The target was an acetyltransferase from Gammaproteobacteria.

Target sequence: MKMSVFSCVIKDVKRYDQKVLYGFVIALTKIGFWAVLNYRLGKLMREQIKIPILKQILWFLTGLTRLVINIITGIDIPYSANIGGGFKICHFGTIFISSKVVIGDNCTIHQGVTIGKGGHNTETDEPVIGNDVFIGANATVIGAITIGSRVRIGSNVCCYKSINDDMTVVANRIRVIKHENSSVT

Starting minibinder sequence: SRAEFFLNRIREIAEQDANNPKKLGEALQMMRRAGMSADVIGAALYILREYGYDSREKRLELLRKDAGFSEEEAEEVIRRYEERVRAAQ

Backbone model:
Amino acid sequence: MKMSVFSCVIKDVKRYDQKVLYGFVIALTKIGFWAVLNYRLGKLMREQIKIPILKQILWFLTGLTRLVINIITGIDIPYSANIGGGFKICHFGTIFISSKVVIGDNCTIHQGVTIGKGGHNTETDEPVIGNDVFIGANATVIGAITIGSRVRIGSNVCCYKSINDDMTVVANRIRVIKHENSSVT
Amino acid sequence: SRAEFFLNRIREIAEQDANNPKKLGEALQMMRRAGMSADVIGAALYILREYGYDSREKRLELLRKDAGFSEEEAEEVIRRYEERVRAAQ
């Protein structure tokens, strides 16, 4: 069952305020929302319009809007990705999502996140991410892996293994090493 | 394969949280979103028959209510499940 684009946008807006009108006003000030909105509208247009001449014009125009959004925001969301409603990008910056990525409902990602293939392999499978997932700043989610629902991926984590529901993935602890009377060479 | 991963996940959920339709519904919804065919999702129902989903009504409720499948999608999955049951006899 796919939610309508209208329902997805309403859920996106509600990530900013439970009252839709206030949420919409706030969302218009957020660069991440504009990237998500372009993705949803462009995807809808590409799926619904089948008239050959109009289809060619539309593919060109939506390709341009995606490019413009990418240049201005650093956010690249391909129209082929499958992203559920209530998708929220906190801040903006370099964000890459691969063409066959699947993301569930009510997910949140921060700036600097990459979701895509795990290397230069020819294999086509890419991450599938469940509902209510949080991905912290500069985290990388790569490979033919599945991230369960209600997973939290910490900042700067490189996640290359499948994660079951209701888990938190954290980076290794930092080491703090005191400088002594040594010359650092 | 991804299909094997989802089927193993279904089995794990059923073993650990038998009769937890919320988690099973999420997993089935994820299978659909990931592009799994009705045949693969029917295989998930075949696994679940041993864990309490042994009537058409229970299977239909899981698909419609908990996984959010349309009536048409749910009927197709159940048809594939029934084909598997007949093939196993």

All structures and binding effects here were computed rather than measured, and the predictions may be mistaken.

## Trial 1

The starting design served as the first template, the best binder so far, and received Phe6→Lys + Glu73→Asp. Phe6, in helix 1, grazed target Val128 and Thr146; Glu73, in helix 5, grazed target Met1. In terms of predicted binding, this was a large step backward. No reliable complex emerged. Lysine may have suited the largely nonpolar patch poorly, but such faint contacts hardly explained the size of the loss.

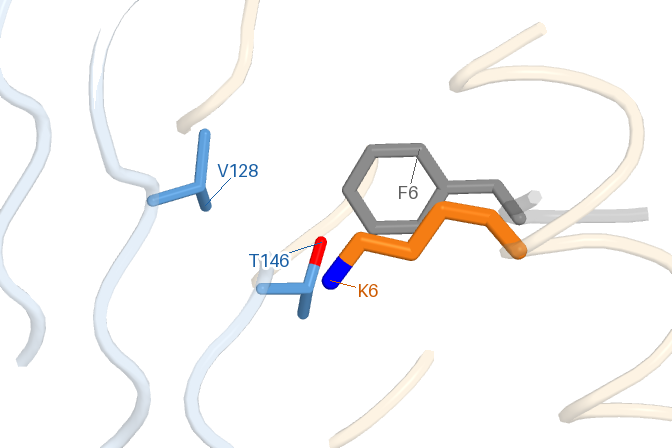
Phe6→Lys near target Val128 and Thr146, with the old side chain gray, the new one orange and target residues blue. In every panel, a dashed line is a polar contact in that particular model; some don't hold up in repeat predictions, and the text doesn't count them.

## Trial 2

In Phe5→Gln + Glu26→Asn, the helix 1 phenylalanine had rested against target Thr146 and Ser162, and the helix 2 glutamate had formed a salt bridge with target Arg150. With these mutations, binding was expected to be far poorer. The model could not place the binder with confidence. Losing the ring, the charge or both might have been responsible.

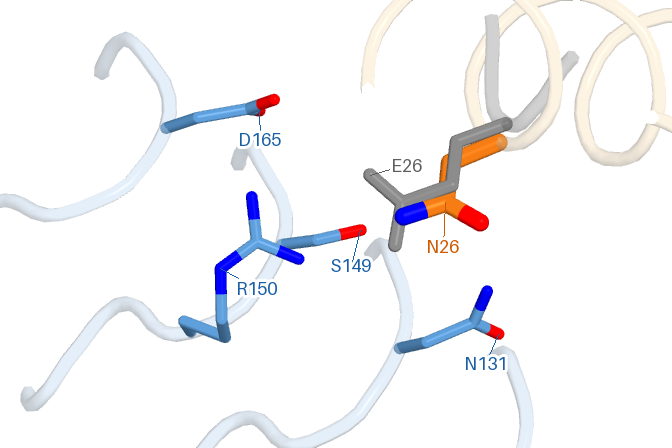
Glu26→Asn beside target Asn131, Ser149, Arg150 and Asp165.

## Trial 3

Phe5→Tyr + Ala27→Asn altered the same ring, along with a helix 2 alanine that had no lasting target contact. Here predicted binding improved, and the variant became the template. Tyr5 still lay against target Thr146 and hydrogen-bonded to Asn164, while binder Asn27 hydrogen-bonded to target Asp165. Binder Phe6 and Arg9 also settled against target Thr146 and Asn164, respectively. Either mutation may have helped by adding a polar partner while preserving packing.

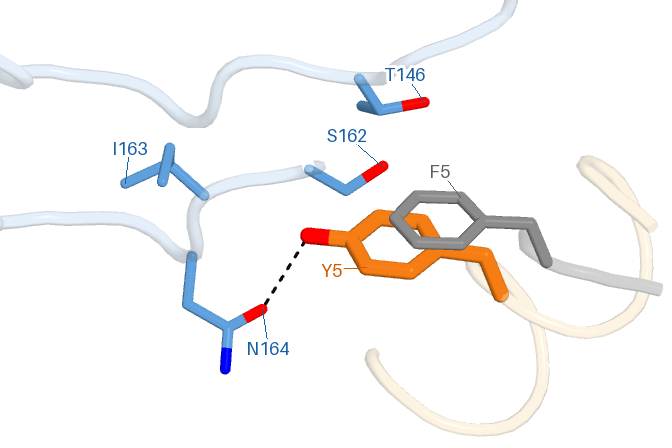
Phe5→Tyr with target Thr146, Ser162, Ile163 and Asn164.

## Trial 4

Lys23→Arg + Glu26→Asp conserved both charges in helix 2. Lys23 had paired with target Asp166, close to the like-charged Arg150; Glu26 had paired with Arg150, close to the acidic Asp132 and Asp165. Computed binding strength seemed higher than for the template, and both mutations were kept.

Arg23 behaved much as lysine had. Asp26 retained the salt bridge, hydrogen-bonded to target Asn131 and packed against Ser149. Its shorter side chain plausibly held the charge farther from the target's carboxylates, although it was not tested alone.

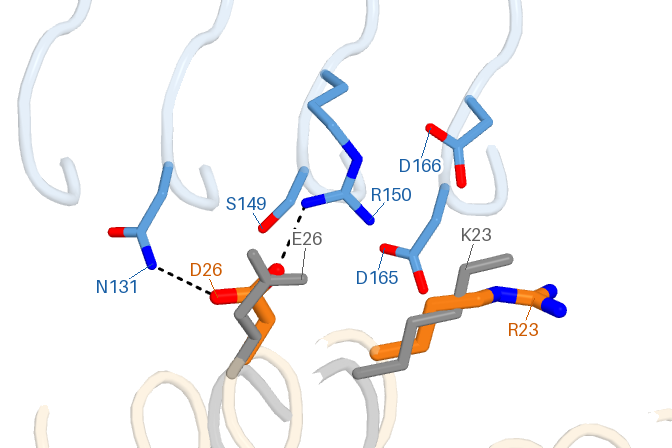
Lys23→Arg + Glu26→Asp among target Asn131, Ser149, Arg150, Asp165 and Asp166.

## Trial 5

Asp26→Tyr + Phe69→Lys replaced the aspartate engaging target Asn131, Ser149 and Arg150, and a loop residue that brushed target Met1. The model indicated a greatly weakened interface. It found no dependable binding arrangement, perhaps because a bulky, neutral ring could not replace a compact carboxylate. Lys69 may also have contributed.

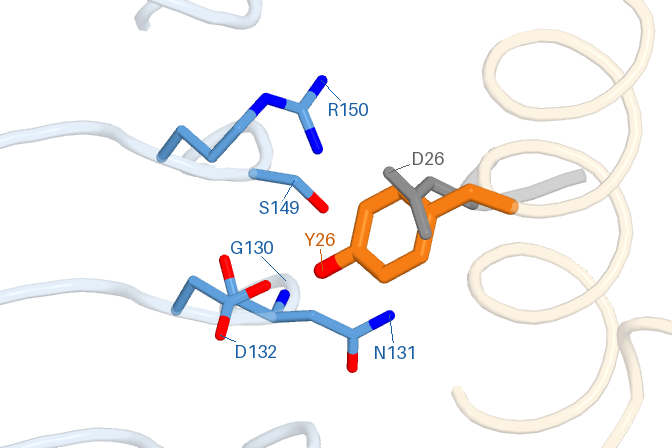
Asp26→Tyr, laid onto the template's pose, near target Asn131, Ser149 and Arg150.

## Trial 6

Arg23→His + Asn27→Gln changed the helix 2 partners of target Asp166 and Asp165, respectively. The predicted verdict on binding was a large loss. His23 packed against and hydrogen-bonded to target Arg150 but made no salt bridge, and the longer Gln27 found no steady partner. Disengagement from the two target aspartates was the likely cost.

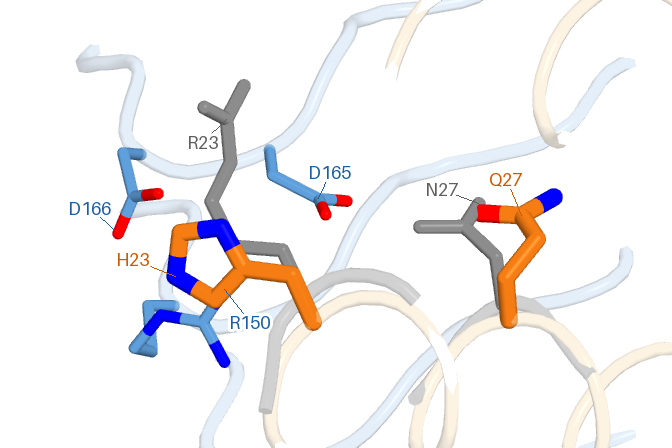
Arg23→His + Asn27→Gln near target Arg150, Asp165 and Asp166.

## Trial 7

In Arg23→Tyr + Arg32→Met, the first helix 2 arginine had paired with target Asp166 and the second had leaned on target Met1. For predicted binding, this was a step down from the template. Tyr23 packed against target Arg150 and Asp166 and hydrogen-bonded to the latter, while Met32 only skimmed Met1. A neutral hydrogen bond may have been a poor substitute for the ion pair, or the looser packing may have mattered.

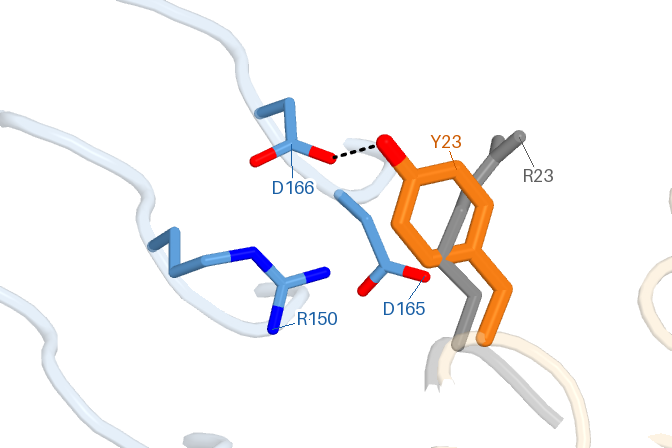
Arg23→Tyr beside target Arg150, Asp165 and Asp166.

## Trial 8

Asp26→Met + Ser70→Asp removed the binder's salt bridge to target Arg150 and changed a loop serine at the fringe of target Met1. Binding was predicted to be much poorer after these changes. No credible docking resulted. Asparagine, tyrosine and methionine at position 26 had now all accompanied large losses, suggesting a need for negative charge, though each came with a second mutation.

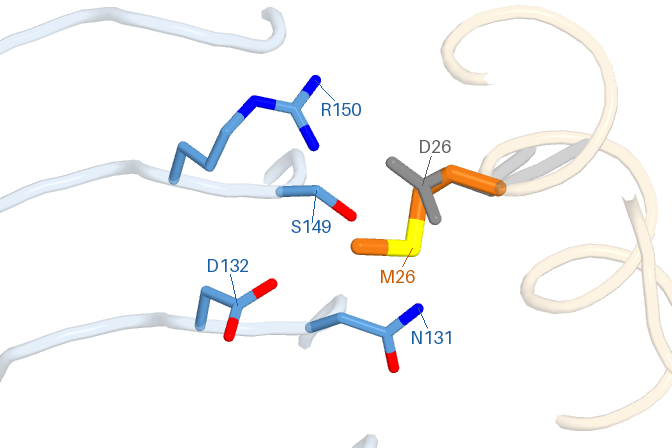
Asp26→Met, overlaid on the template's pose, near target Asn131, Asp132, Ser149 and Arg150.

## Trial 9

Lys22→Arg + Arg32→Phe concerned helix 2, where Lys22 had sat near the like-charged target Arg150 and Arg32 had packed against target Met1. In this case modelled binding improved, giving a new template.

Arg22 formed a salt bridge with target Asp132 and lay against Arg150, as flat guanidinium groups can despite their shared charge. Phe32 kept the Met1 contact. Binder Arg9 gained a hydrogen bond to target Asn164 as Tyr5 lost its own. The new ion pair was a plausible source of the gain, as was a ring well matched to methionine.

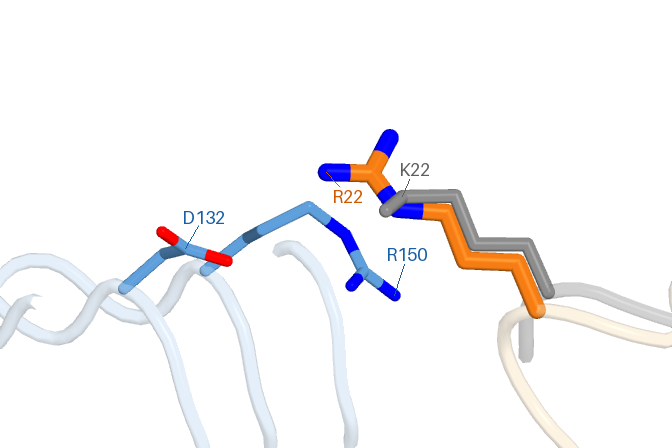
Lys22→Arg with target Asp132 and Arg150.

## Trial 10

Val40→Asp + Glu61→Lys changed residues in helices 3 and 4, neither in sustained contact with the target. Predicted binding strength appeared level with that of the template, which was retained. The new side chains also stayed clear of the target, probably explaining why the charge changes were tolerated.

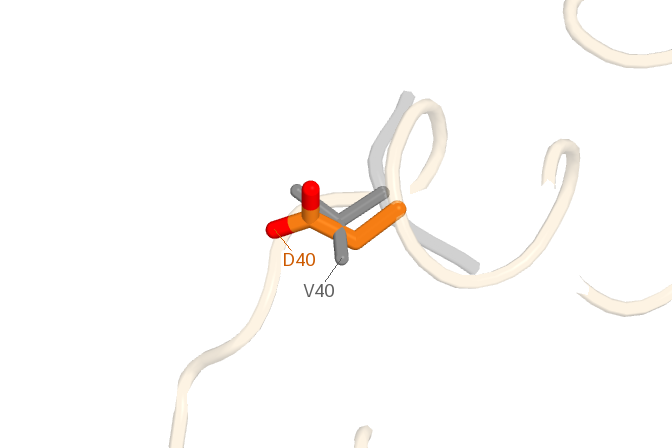
Val40→Asp, with no target residue close enough to draw.

## Trial 11

In Arg9→His + Met30→Pro, the helix 1 arginine had hydrogen-bonded to target Asn164, and the helix 2 methionine had covered target Val128 and Gly130. According to the model, the interface weakened severely. The bound position became uncertain. Proline probably sacrificed packing and disturbed the helix, and histidine may have been too short to reach Asn164.

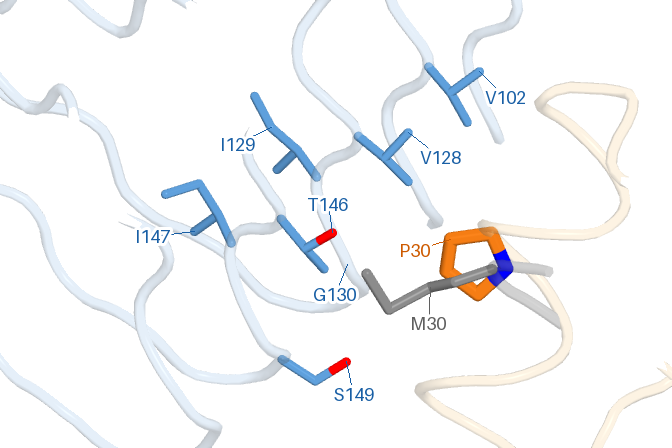
Met30→Pro facing target Val128, Ile129, Gly130 and Ile147.

## Trial 12

Arg2→Ile + Met30→Tyr revisited that methionine and replaced a helix 1 arginine that paired with target Asp125, packed against Val128 and hydrogen-bonded to the Glu126 backbone. The computed result for binding was a heavy loss. No convincing complex was obtained. Isoleucine could not supply the polar interactions, and a rigid ring may have fitted less well than flexible methionine.

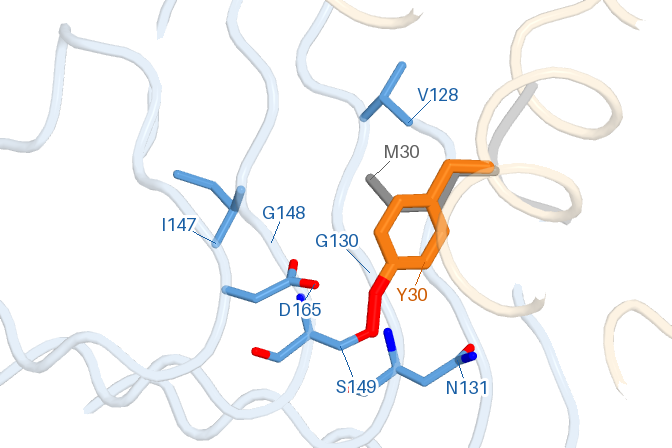
Met30→Tyr near target Val128, Gly130, Asn131 and Ser149.

## Trial 13

Val40→Asp + Arg64→Met involved positions in helices 3 and 4 without persistent target contacts. In terms of expected binding, it was neither a gain nor a loss, and the template stood. Neither replacement engaged the target, consistent with both lying outside the interface.

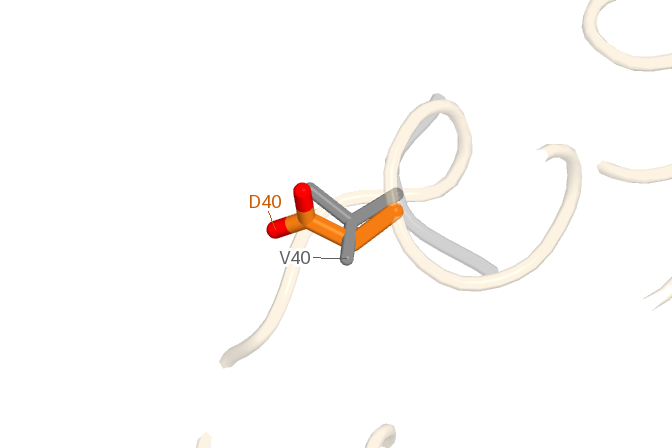
Val40→Asp, with no target residue near enough to show.

## Trial 14

Lys65→Glu + Asp66→Asn changed helix 4 neighbors with no stable hold on the target. With this pair, predicted binding was comparable, and the mutations were not adopted. Neither new residue found a partner. Binder Arg2 lost its salt bridge to target Asp125, suggesting that this ion pair was not essential by itself.

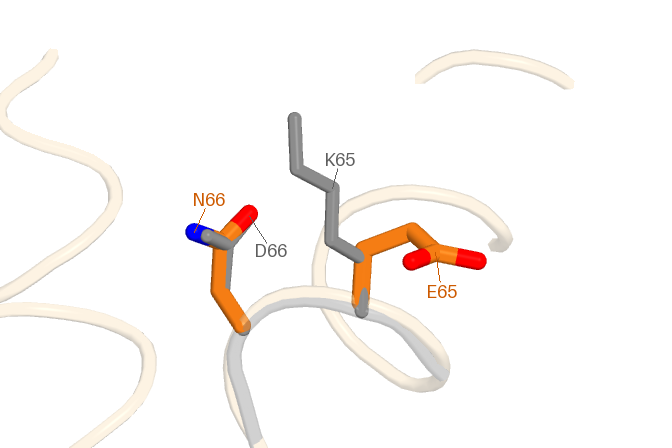
Lys65→Glu + Asp66→Asn, with no target residue within drawing range.

## Trial 15

Arg22→Lys + Ala34→Thr altered helix 2, where Arg22 had paired with target Asp132 and Ala34 had packed against target Val128. Here computed binding worsened. Lys22 remained beside target Arg150 without the compensating salt bridge, while Thr34 touched both Val102 and Val128. Binder Arg23 switched from target Asp165 to Asp166, and binder Arg2 and Arg9 lost bonds to target Asp125 and Asn164. This fitted a preference for arginine at position 22, although threonine could also have shifted the fit.

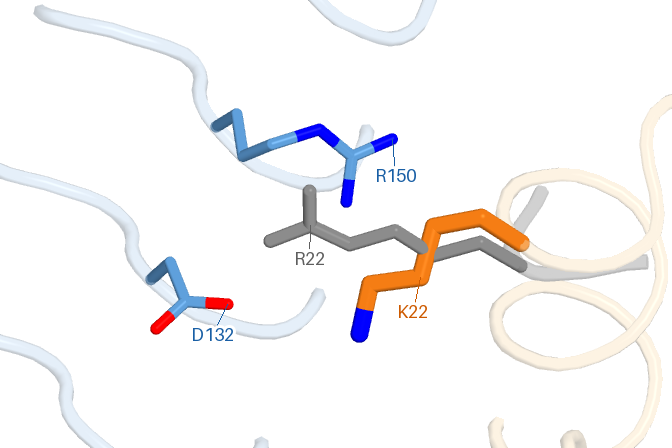
Arg22→Lys beside target Asp132 and Arg150.

## The final design

The best design came from trial 9 and carried Phe5→Tyr + Lys22→Arg + Lys23→Arg + Glu26→Asp + Ala27→Asn + Arg32→Phe. It was predicted to bind far better than the start, with a confidently modelled interface.

Final sequence: SRAEYFLNRIREIAEQDANNPRRLGDNLQMMFRAGMSADVIGAALYILREYGYDSREKRLELLRKDAGFSEEEAEEVIRRYEERVRAAQ

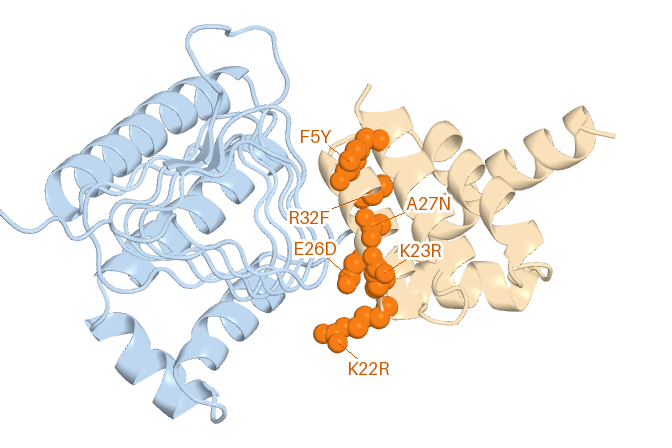
The final complex, with the target pale blue, the binder pale orange and side chains differing from the start as orange spheres.

The predictions favored a binder that met the target's loops with helices 1 and 2, though paired mutations left individual contributions uncertain. In helix 2, they favored a short acid at position 26 for target Arg150, arginines at 22 and 23 for Asp132 and Asp165 or Asp166, and asparagine at 27 for Asp165. Binder Met30 and Ala34 covered target Val128, Phe32 rested on Met1, and Gln29 and Arg33 engaged Asn131 and Asp105, respectively. In helix 1, the favored arrangement placed aromatic rings at 5 and 6 against target Thr146, and arginines at 2 and 9 toward Asp125 and Asn164.

The predictions argued against neutralizing positions 23 or 26, lengthening Asn27, removing the helix 1 rings or arginines, and placing proline or tyrosine at 30. The changes tried in helices 3 and 4 offered no predicted benefit.